Mutating an antibody Fv against ribosomal protein uS17

A lysine on a loop of uS17, a small ribosomal subunit protein from Mycoplasma mobile, lies where the heavy and light chains of this antibody meet.

Target sequence: MQERINRRKALTGVVVSDKSSKTIVVAVDTFKKDPLYQKRFKSTKKFAAHDEKEEAQMGDIVKIVGTRPLSKTKFFRLEKIRQRAKEGKGSE

Starting Fv: VH: EVKLEESGGGLVQPGGSMKLSCVASGFTFEYRFMNWVRQSPEKGLDWVAEIRSEGLDYVTHYAESVKGRFTISRDDSKNSVYLQMNNLRPEDTGIYYCTPYNKYHSYWGQGTLVTVSA VL: DVVMTQTPLSLPVSLGDQASISCRSSQSLVDSDGDTNLHWFLQKPGQSPKLLIYKVSKRASGVPERFSGSGSGTDFTLKISRVEAEDLGVYFCSQISEESWTFGGGTKLEIK

Modelled complex:
């Protein structure tokens, strides 16, 4: 048994779309170092993630993890919802 | 509670212009896609336009019947969505609703009446 | 462009009857994950439309079990097992895609 088992890439971000069936789009902020100014700056990337049970909604903060490709653009799956978005007064 | 209030409708002549506004509250407006949908006795419900969130770069979509004449926009700091309507035609007459996309629920305002008549 | 055709345009019923409303699309509404993006709305008199059924058969929050949806591909049906007064109004089917949202012409459910 090898200790260097392939670790799945994990990302945390905000759901920016849940419009497609069983698919969420998650915006993940990263911070990159500017080589010229030696400062970090924010960079946002979007990832399609599979949500088999359709548990996540727009505005939720979620953790997604790398998985085998599920489509041409879907290489992640929903791992957990870290924080629910406010959706109105008591969800209705 | 979720509330949506459309305004800015009225009577206008063909070829004229009008801007509709919608103020929303009770949900996280900045994460939601916002739509305009209109209703008339002749055409029933007729989707007009969508504007997506800042997270999706405010991408817009339009019904073919309004492309080039209508512009949807939003101001997240005011929880507001707008519809600029130019070169209006009699077939644009109807009650205009603003509504956030939501997979599991629907929230619509009371609508604002637009009448395009000579 | 997807065209949604509803029948009947008017459906008179007695309270307690079963009601059945048909919706046909001009092309398949099945997406790449096998889900079908066909939805139903109810507009009660004097009110704005409200989501009733999503993805063919899933009831929106607060929708009674007497409402059921079925169908596949291009042919869909909404059934009401026992019509109550609060169910009266106009029913619309719709499809929602990444770039468009299209409604059927409506079916008015009314008392005989």
């Amino acid at each position: 048994m090898q200790e260097r088992i392939n670790r799945r890439k994990a990302l945390t971000g905000v759901v920016v779309s849940d419009k497609s069936s069983k698919t969420i789009v998650v915006a993940v902020d990263t911070f990159k170092k500017d080589p010229l100014y030696q400062k970090r700056f924010k960079s946002t990337k979007k990832f399609a993630a599979h949500d088999e049970k359709e548990e996540a909604q727009m505005g939720d903060i979620v953790k997604i993890v790398g998985t085998r490709p599920l489509s041409k653009t879907k290489f992640f799956r929903l791992e957990k919802i870290r924080q629910r978005a406010k959706e109105g007064k008591g969800s209705e | 509670e979720v509330k949506l209030e459309e305004s800015g409708g009225g009577l206008v002549q063909p070829g004229g212009s009008m801007k509709l506004s919608c103020v929303a509250s009770g949900f996280t407006f900045e994460y939601r896609f916002m739509n305009w949908v209109r209703q008339s006795p002749e055409k029933g419900l007729d989707w007009v336009a969508e504007i997506r969130s800042e997270g999706l770069d405010y991408v817009t979509h339009y019904a073919e019947s309004v492309k080039g004449r209508f512009t949807i926009s939003r101001d997240d700091s005011k929880n507001s969505v707008y519809l600029q309507m130019n070169n209006l035609r009699p077939e644009d007459t109807g009650i205009y609703y603003c509504t956030p996309y939501n997979k599991y629920h629907s929230y619509w305002g009371q609508g604002t009446l637009v009448t395009v008549s000579a | 462009d997807v065209v949604m055709t509803q029948t009947p345009l008017s459906l008179p019923v007695s309270l307690g009857d079963q009601a059945s409303i048909s919706c046909r699309s001009s092309q398949s509404l099945v997406d790449s994950d096998g889900d079908t993006n066909l939805h139903w709305f109810l507009q009660k008199p004097g009110q704005s439309p409200k989501l009733l059924i999503y993805k063919v058969s899933k009831r929106a929050s607060g929708v009674p079990e007497r409402f059921s949806g079925s169908g596949s591909g291009t042919d869909f049906t909404l059934k009401i097992s026992r019509v109550e007064a609060e169910d009266l109004g106009v029913y619309f089917c719709s499809q929602i895609s990444e770039e468009s949202w299209t409604f059927g012409g409506g079916t008015k459910l009314e008392i005989k």

Binder residues carry H: or L: for their chain and target residues have no prefix; numbering is sequential along each chain. All structures and outcomes here are a prediction model's reading of the interface, and none is measured.

That lysine is Lys19. At the start it lies against H:Phe33 and H:Tyr101, pairs with H:Glu50 and hydrogen-bonds to the backbone of L:Ser97. Nearby are Met58, Glu54, a strand surface formed by Val14, Val16 and Lys46, and the C-terminal tail around Lys86 and Glu87.

1. H:Thr28Ala, H:Tyr101Gln and L:Ile96Tyr together have a strongly negative predicted effect. The variant has no reliable pose, so only the old contacts can guide us. Alanine lacks the hydroxyl that H:Thr28 offers the Lys86 backbone, and glutamine removes the CDR-H3 ring lying against Lys19 and Met58. A bulky tyrosine in CDR-L3 might also crowd Lys19. The starting design stays.

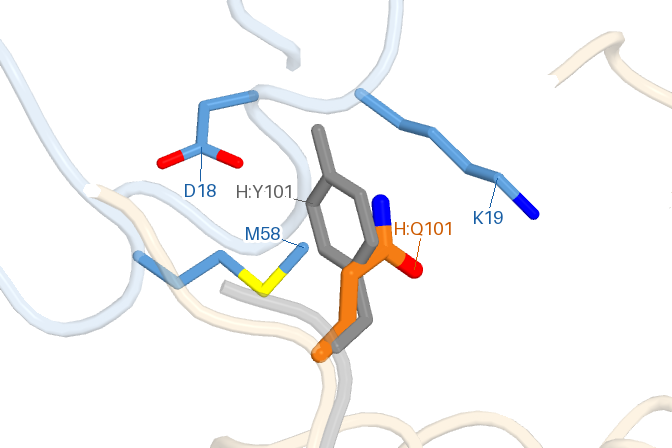
H:Tyr101Gln overlaid on the earlier pose near Asp18, Lys19 and Met58, with the old side chain gray, the new one orange and target residues blue. These views use one predicted model apiece and draw its polar contacts as dashes; the text counts only contacts that most of the models share.

2. H:Gly26Tyr, H:Tyr31Asp and L:Asp35Thr are expected to hurt badly, and the complex is no longer placed with confidence. In CDR-H1, H:Gly26 makes a main-chain hydrogen bond with Gly88, while H:Tyr31 covers Val14 and Gly59. Aspartate seems a poor cover for that nonpolar patch, though the other mutations, including the one beside Ser21 in CDR-L1, may contribute.

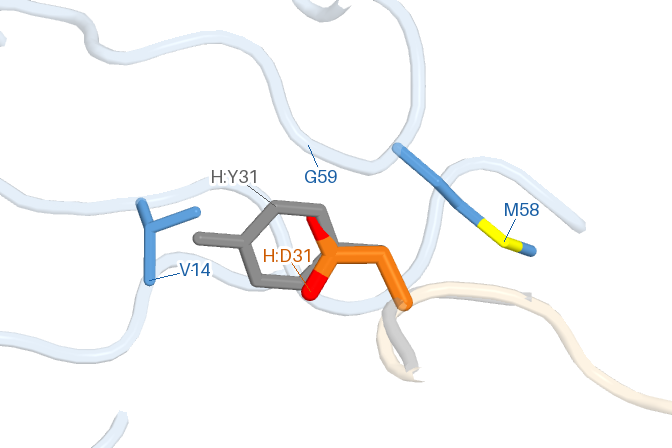
H:Tyr31Asp overlaid on the earlier pose, with Val14, Met58 and Gly59.

3. With H:Tyr104Lys, L:Ser61Tyr and L:Ile96Val, the predicted effect is positive, and all three carry forward. The contacts do not readily explain it. The CDR-H3 tyrosine rested on Gln57 and hydrogen-bonded to the Glu54 backbone, whereas lysine only grazes Glu54, although its charge may suit that neighbor. L:Tyr61 finds no lasting partner, L:Val96 brushes Lys19 as isoleucine did, and H:Asn102 loses its bond to Glu87.

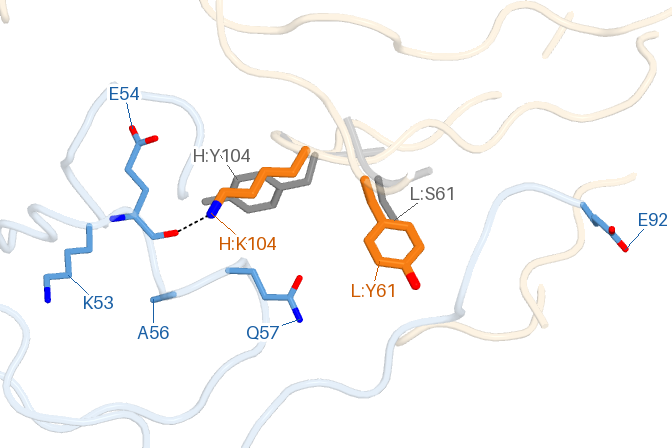
H:Tyr104Lys and L:Ser61Tyr, with Lys53, Glu54, Gln57 and Glu92.

4. H:Arg32Lys, H:Asn102Tyr and L:Asn37Met come next, and are expected to hurt severely. No dependable pose emerges. The original residues only skim the target: H:Arg32 at Gln57 and Met58, H:Asn102 at Glu87, and L:Asn37 at Ser21. Such light contacts explain little, and the trouble may lie in how the loops hold their shape.

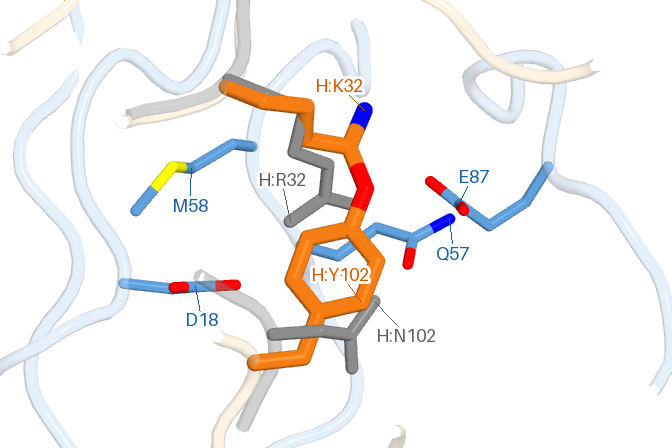
H:Arg32Lys and H:Asn102Tyr overlaid on the earlier pose, with Asp18, Gln57, Met58 and Glu87.

5. L:Thr36Ser, on its own, is expected to help and joins the best design so far. Neither side chain at this CDR-L1 position keeps contact with the target, yet on the other chain H:Tyr107 gains a hydrogen bond to Glu87. Removing a methyl group may let the loops settle differently, but any such effect is indirect.

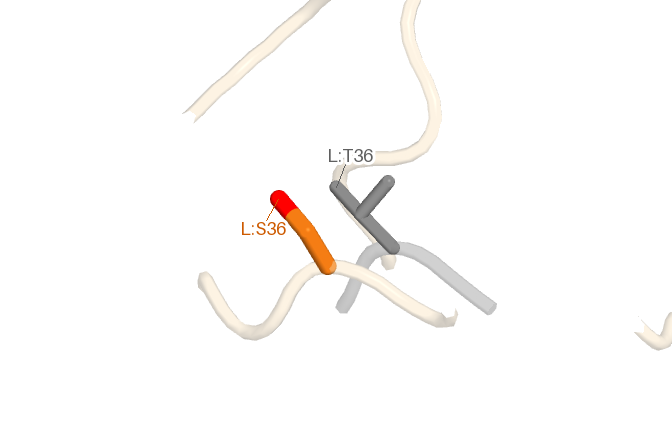
L:Thr36Ser, with no target residue close enough to be drawn.

6. For H:Thr28Asp, H:Arg52Glu and H:His105Tyr, the predicted effect is negative, so they are dropped. H:Asp28 adds hydrogen bonding to the Lys86 backbone, and H:Tyr105 settles against Glu87. Glutamate in CDR-H2 removes a positive charge near Lys19, which looks sensible, but finds no steady partner. Meanwhile H:Phe33 leaves Ser17, and the bonds from H:Gly26 to Gly88 and H:Lys103 to Ser20 disappear. Those losses may outweigh the local gains.

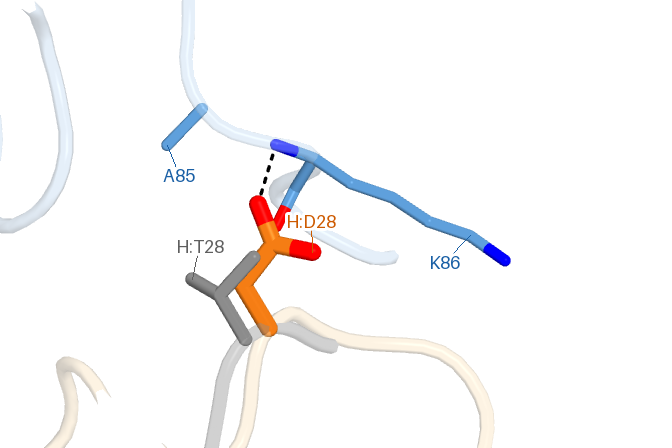
H:Thr28Asp beside Ala85 and Lys86.

7. The combination of H:Phe27Tyr, H:Tyr101Arg and H:Asn102Ser has a sharply negative predicted effect and leaves the pose uncertain. Arginine would put a positive charge beside Lys19 in place of an aromatic ring. Serine may be too short for the bond H:Asn102 now makes to Glu87. H:Phe27 only brushes Lys86, and the separate contributions cannot be resolved.

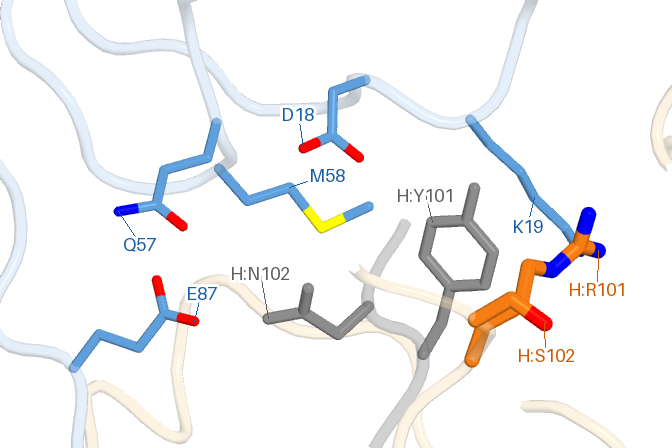
H:Tyr101Arg and H:Asn102Ser overlaid on the earlier pose, with Lys19, Met58 and Glu87.

8. H:Gly26Arg, H:Tyr31Ser and H:Tyr101Phe are expected to hurt greatly, with no convincing complex. Phenylalanine keeps the ring against Lys19 and Met58, but we cannot conclude that the missing hydroxyl matters. Serine would also uncover Val14 and Gly59, and arginine might disturb the backbone where H:Gly26 meets Gly88.

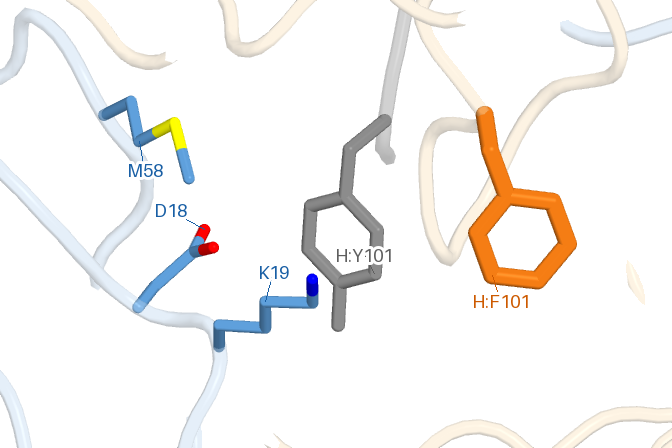
H:Tyr101Phe overlaid on the earlier pose, with Asp18, Lys19 and Met58.

9. Tested alone, H:Thr28Asp leaves the prediction essentially unchanged and is not kept. Aspartate again hydrogen-bonds to the Lys86 backbone, while framework residue H:Val2 loses its contact with Gly88. This suggests that the setback in round 6 involves the other mutations made there.

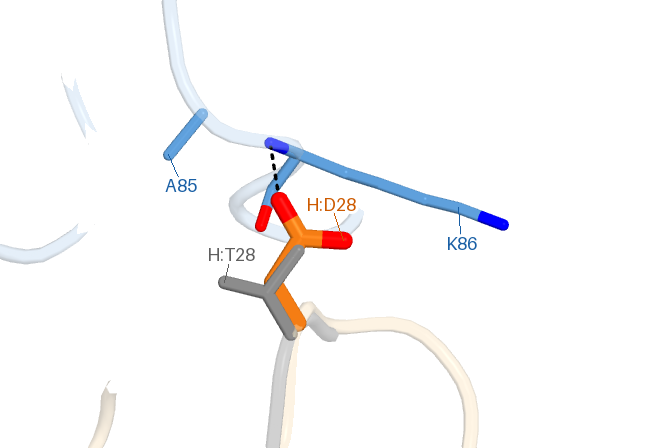
H:Thr28Asp with Ala85 and Lys86.

10. Combining H:Tyr31Glu, H:Phe33Met and H:Asp57Gln gives a large negative predicted effect, and no pose can be trusted. Each alters a distinct contact. Glutamate brings charge to Val14 and Gly59, flexible methionine replaces the ring spanning Ser17, Lys19 and Met58, and glutamine gives up the CDR-H2 salt bridge to Lys46. Any of these could matter.

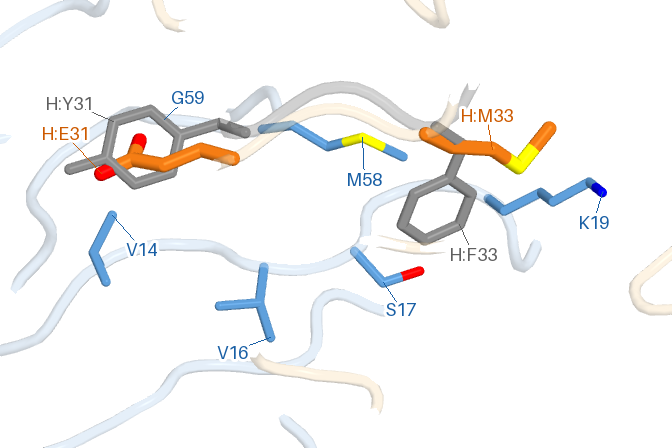
H:Phe33Met and H:Tyr31Glu overlaid on the earlier pose, with Val14, Ser17, Lys19, Met58 and Gly59.

11. H:Asp57Glu by itself has a neutral predicted effect, so aspartate stays. The salt bridge to Lys46 survives the extra methylene. Lysine is long and flexible, which probably lets it meet a carboxylate at either distance.

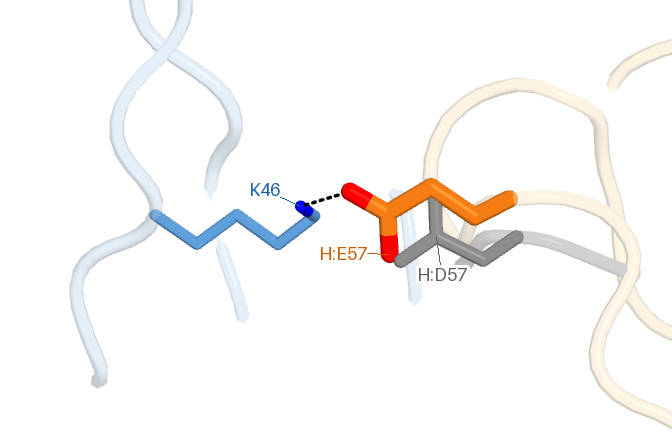
H:Asp57Glu beside Lys46.

12. H:Leu56Trp, H:Tyr101Glu and the reversion L:Tyr61Ser are expected to hurt considerably. The model cannot settle on a pose. H:Leu56 fits against Val16 and Lys46, where tryptophan may be too large. Glutamate could in principle pair with Lys19, but would sacrifice the aromatic surface shared with Met58. L:Tyr61, in CDR-L2, only skims Gly90 and Ser91.

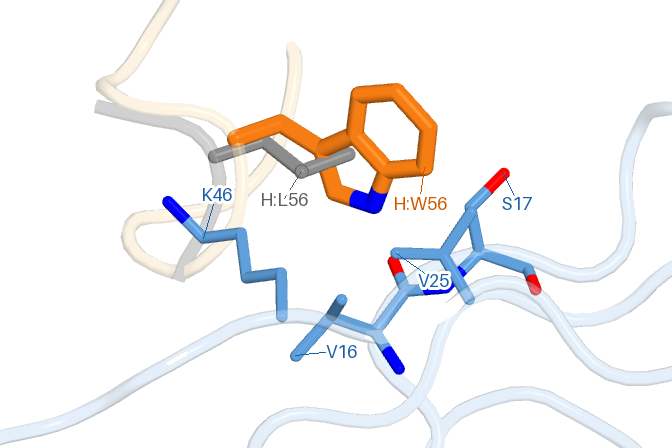
H:Leu56Trp overlaid on the earlier pose, with Val16, Ser17, Val25 and Lys46.

13. When H:Tyr31Trp, H:Ser106Val and L:Asp33His are made together, the predicted effect is strongly negative and the pose again unreliable. Tryptophan is aromatic but may not fit the space over Val14 and Gly59. Histidine removes a CDR-L1 acid lying against Lys22. H:Ser106 has no steady target contact, so valine there would presumably act through the shape of CDR-H3.

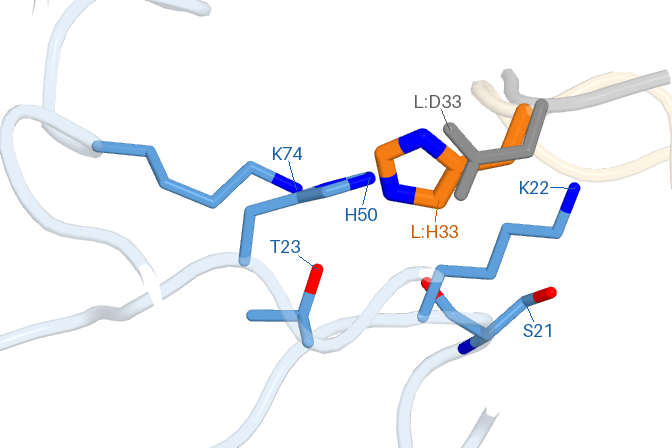
L:Asp33His overlaid on the earlier pose, with Ser21, Lys22, Thr23, His50 and Lys74.

14. The single mutation H:His105Arg is expected neither to help nor to hurt, and histidine stays. Histidine only grazes Glu87, Gly90 and Ser91, while arginine reaches from CDR-H3 to form salt bridges with Glu87 and Glu92. The charges match, but ion pairs with a probably mobile, exposed tail may be worth little.

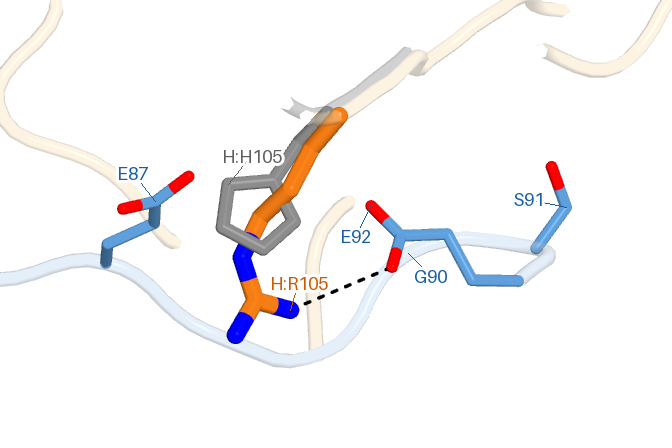
H:His105Arg with Glu87, Gly90, Ser91 and Glu92.

15. H:Ser106Asp, L:Asp31Arg and L:Tyr61Leu are expected to hurt a great deal. Here a pose remains to inspect. Arginine in CDR-L1 loses the aspartate's hydrogen bond to Ser21 and brings positive charge toward a loop carrying Lys19 and Lys22. Neither H:Asp106 nor L:Leu61 holds the target. Bonds also vanish from H:Arg32 to Gln57, H:Lys103 to Ser20 and H:Lys104 to Glu54, suggesting a disturbance across the polar network.

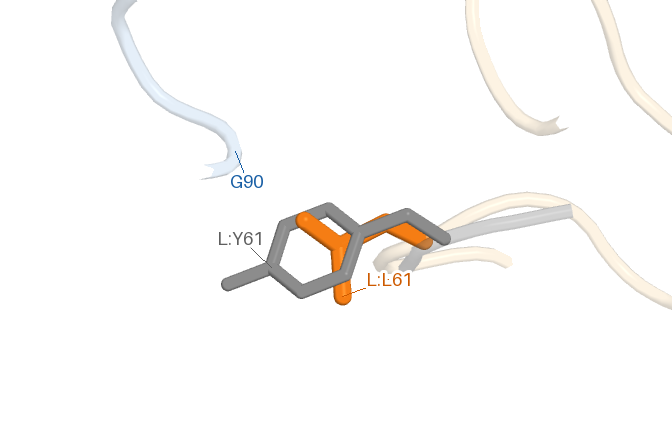
L:Tyr61Leu near Gly90.

16. The predicted effect of H:Tyr31His, H:Arg52Lys and L:Lys55Pro is negative. The smaller histidine keeps Gly59 but loses Val14, and H:Lys52 leaves a like charge beside Lys19. Proline in CDR-L2 abandons both the salt bridge to Glu54 and the hydrogen bond to Ser21. L:Glu98 also trades its bond to Ser20 for contact with Lys19. These losses plausibly add up, and the best design so far stands.

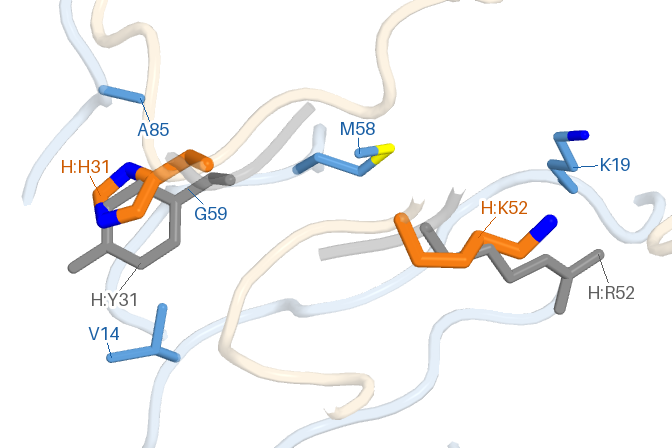
H:Tyr31His and H:Arg52Lys, with Val14, Lys19, Met58 and Gly59.

17. H:Phe27Asn, H:Glu50Asp and H:Tyr101Ala have a heavily negative predicted effect, with no credible pose. Lys19 stands to lose on both sides: the shorter aspartate may not reach its amine, and alanine removes the ring along its aliphatic stem. Asparagine in place of H:Phe27 could also loosen CDR-H1 near Lys86.

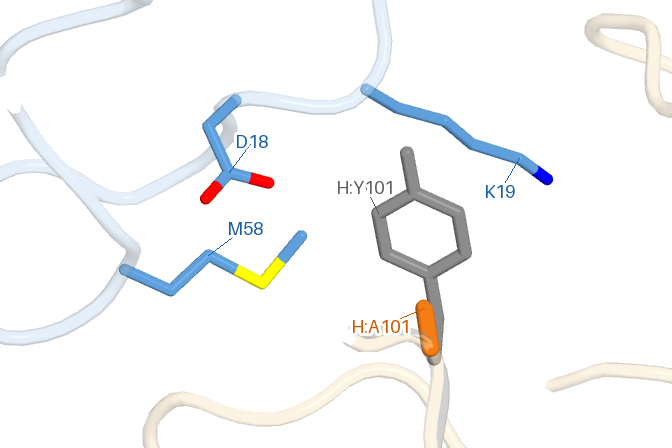
H:Tyr101Ala overlaid on the earlier pose, with Asp18, Lys19 and Met58.

18. H:Thr28Asp, H:His105Arg and L:Asn37Met together are expected to help, and all are kept. H:Asp28 hydrogen-bonds to the Lys86 backbone and H:Arg105 pairs with Glu87. In CDR-L1, methionine lightly touches Lys19 and Ser21 where asparagine had no steady contact, while L:Asp33 leaves Lys22. Both heavy-chain mutations are neutral alone, and methionine also appears in the poor variant of round 4, so the gain may depend on the combination.

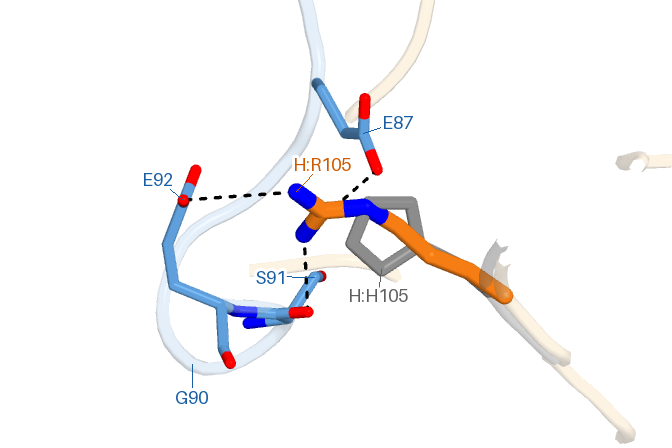
H:His105Arg shown with Glu87, Gly90, Ser91 and Glu92.

The design from round 18 is the best overall. It carries H:Thr28Asp, H:Tyr104Lys, H:His105Arg, L:Thr36Ser, L:Asn37Met, L:Ser61Tyr and L:Ile96Val. Its predicted improvement over the start is large, although the modelled interface is only moderately confident.

Final Fv: VH: EVKLEESGGGLVQPGGSMKLSCVASGFDFEYRFMNWVRQSPEKGLDWVAEIRSEGLDYVTHYAESVKGRFTISRDDSKNSVYLQMNNLRPEDTGIYYCTPYNKKRSYWGQGTLVTVSA VL: DVVMTQTPLSLPVSLGDQASISCRSSQSLVDSDGDSMLHWFLQKPGQSPKLLIYKVSKRAYGVPERFSGSGSGTDFTLKISRVEAEDLGVYFCSQVSEESWTFGGGTKLEIK

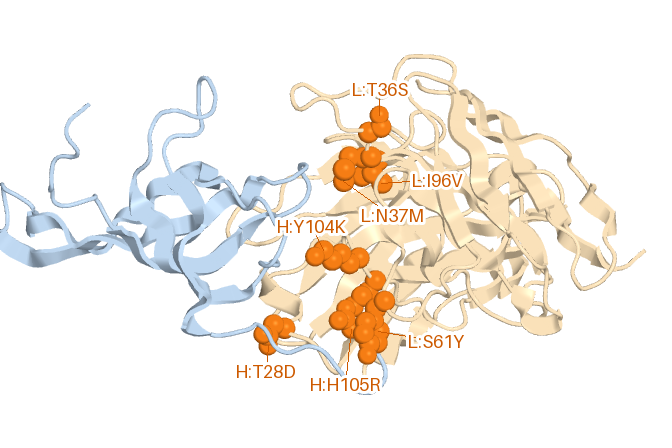
The final complex, with the target pale blue, the binder pale orange and side chains that differ from the start as orange spheres.

The predictions favor enclosing Lys19 and Met58 with the rings of H:Phe33 and H:Tyr101, with H:Glu50 meeting the lysine's charge. The strand surface appears to want H:Tyr31 over Val14 and Gly59, leucine at H:56 against Val16, and either acid at H:57 for Lys46. Every variant replacing H:Tyr31 or H:Tyr101 fares worse, even with another aromatic, though each carries other mutations too.

Around this core, the favored designs offer Glu54 positive partners at H:Lys103 and L:Lys55, and give Ser20 and Ser21 hydrogen-bonding partners such as L:Glu98 and L:Asp35. The tail accepts aspartate at H:28 and arginine at H:105, but neither helps alone, and the only single mutation predicted to help, L:Thr36Ser, lies off the contact surface. The predictions argue against shrinking or charging the central aromatics, and against trading away the polar contacts to Ser21 and Glu54.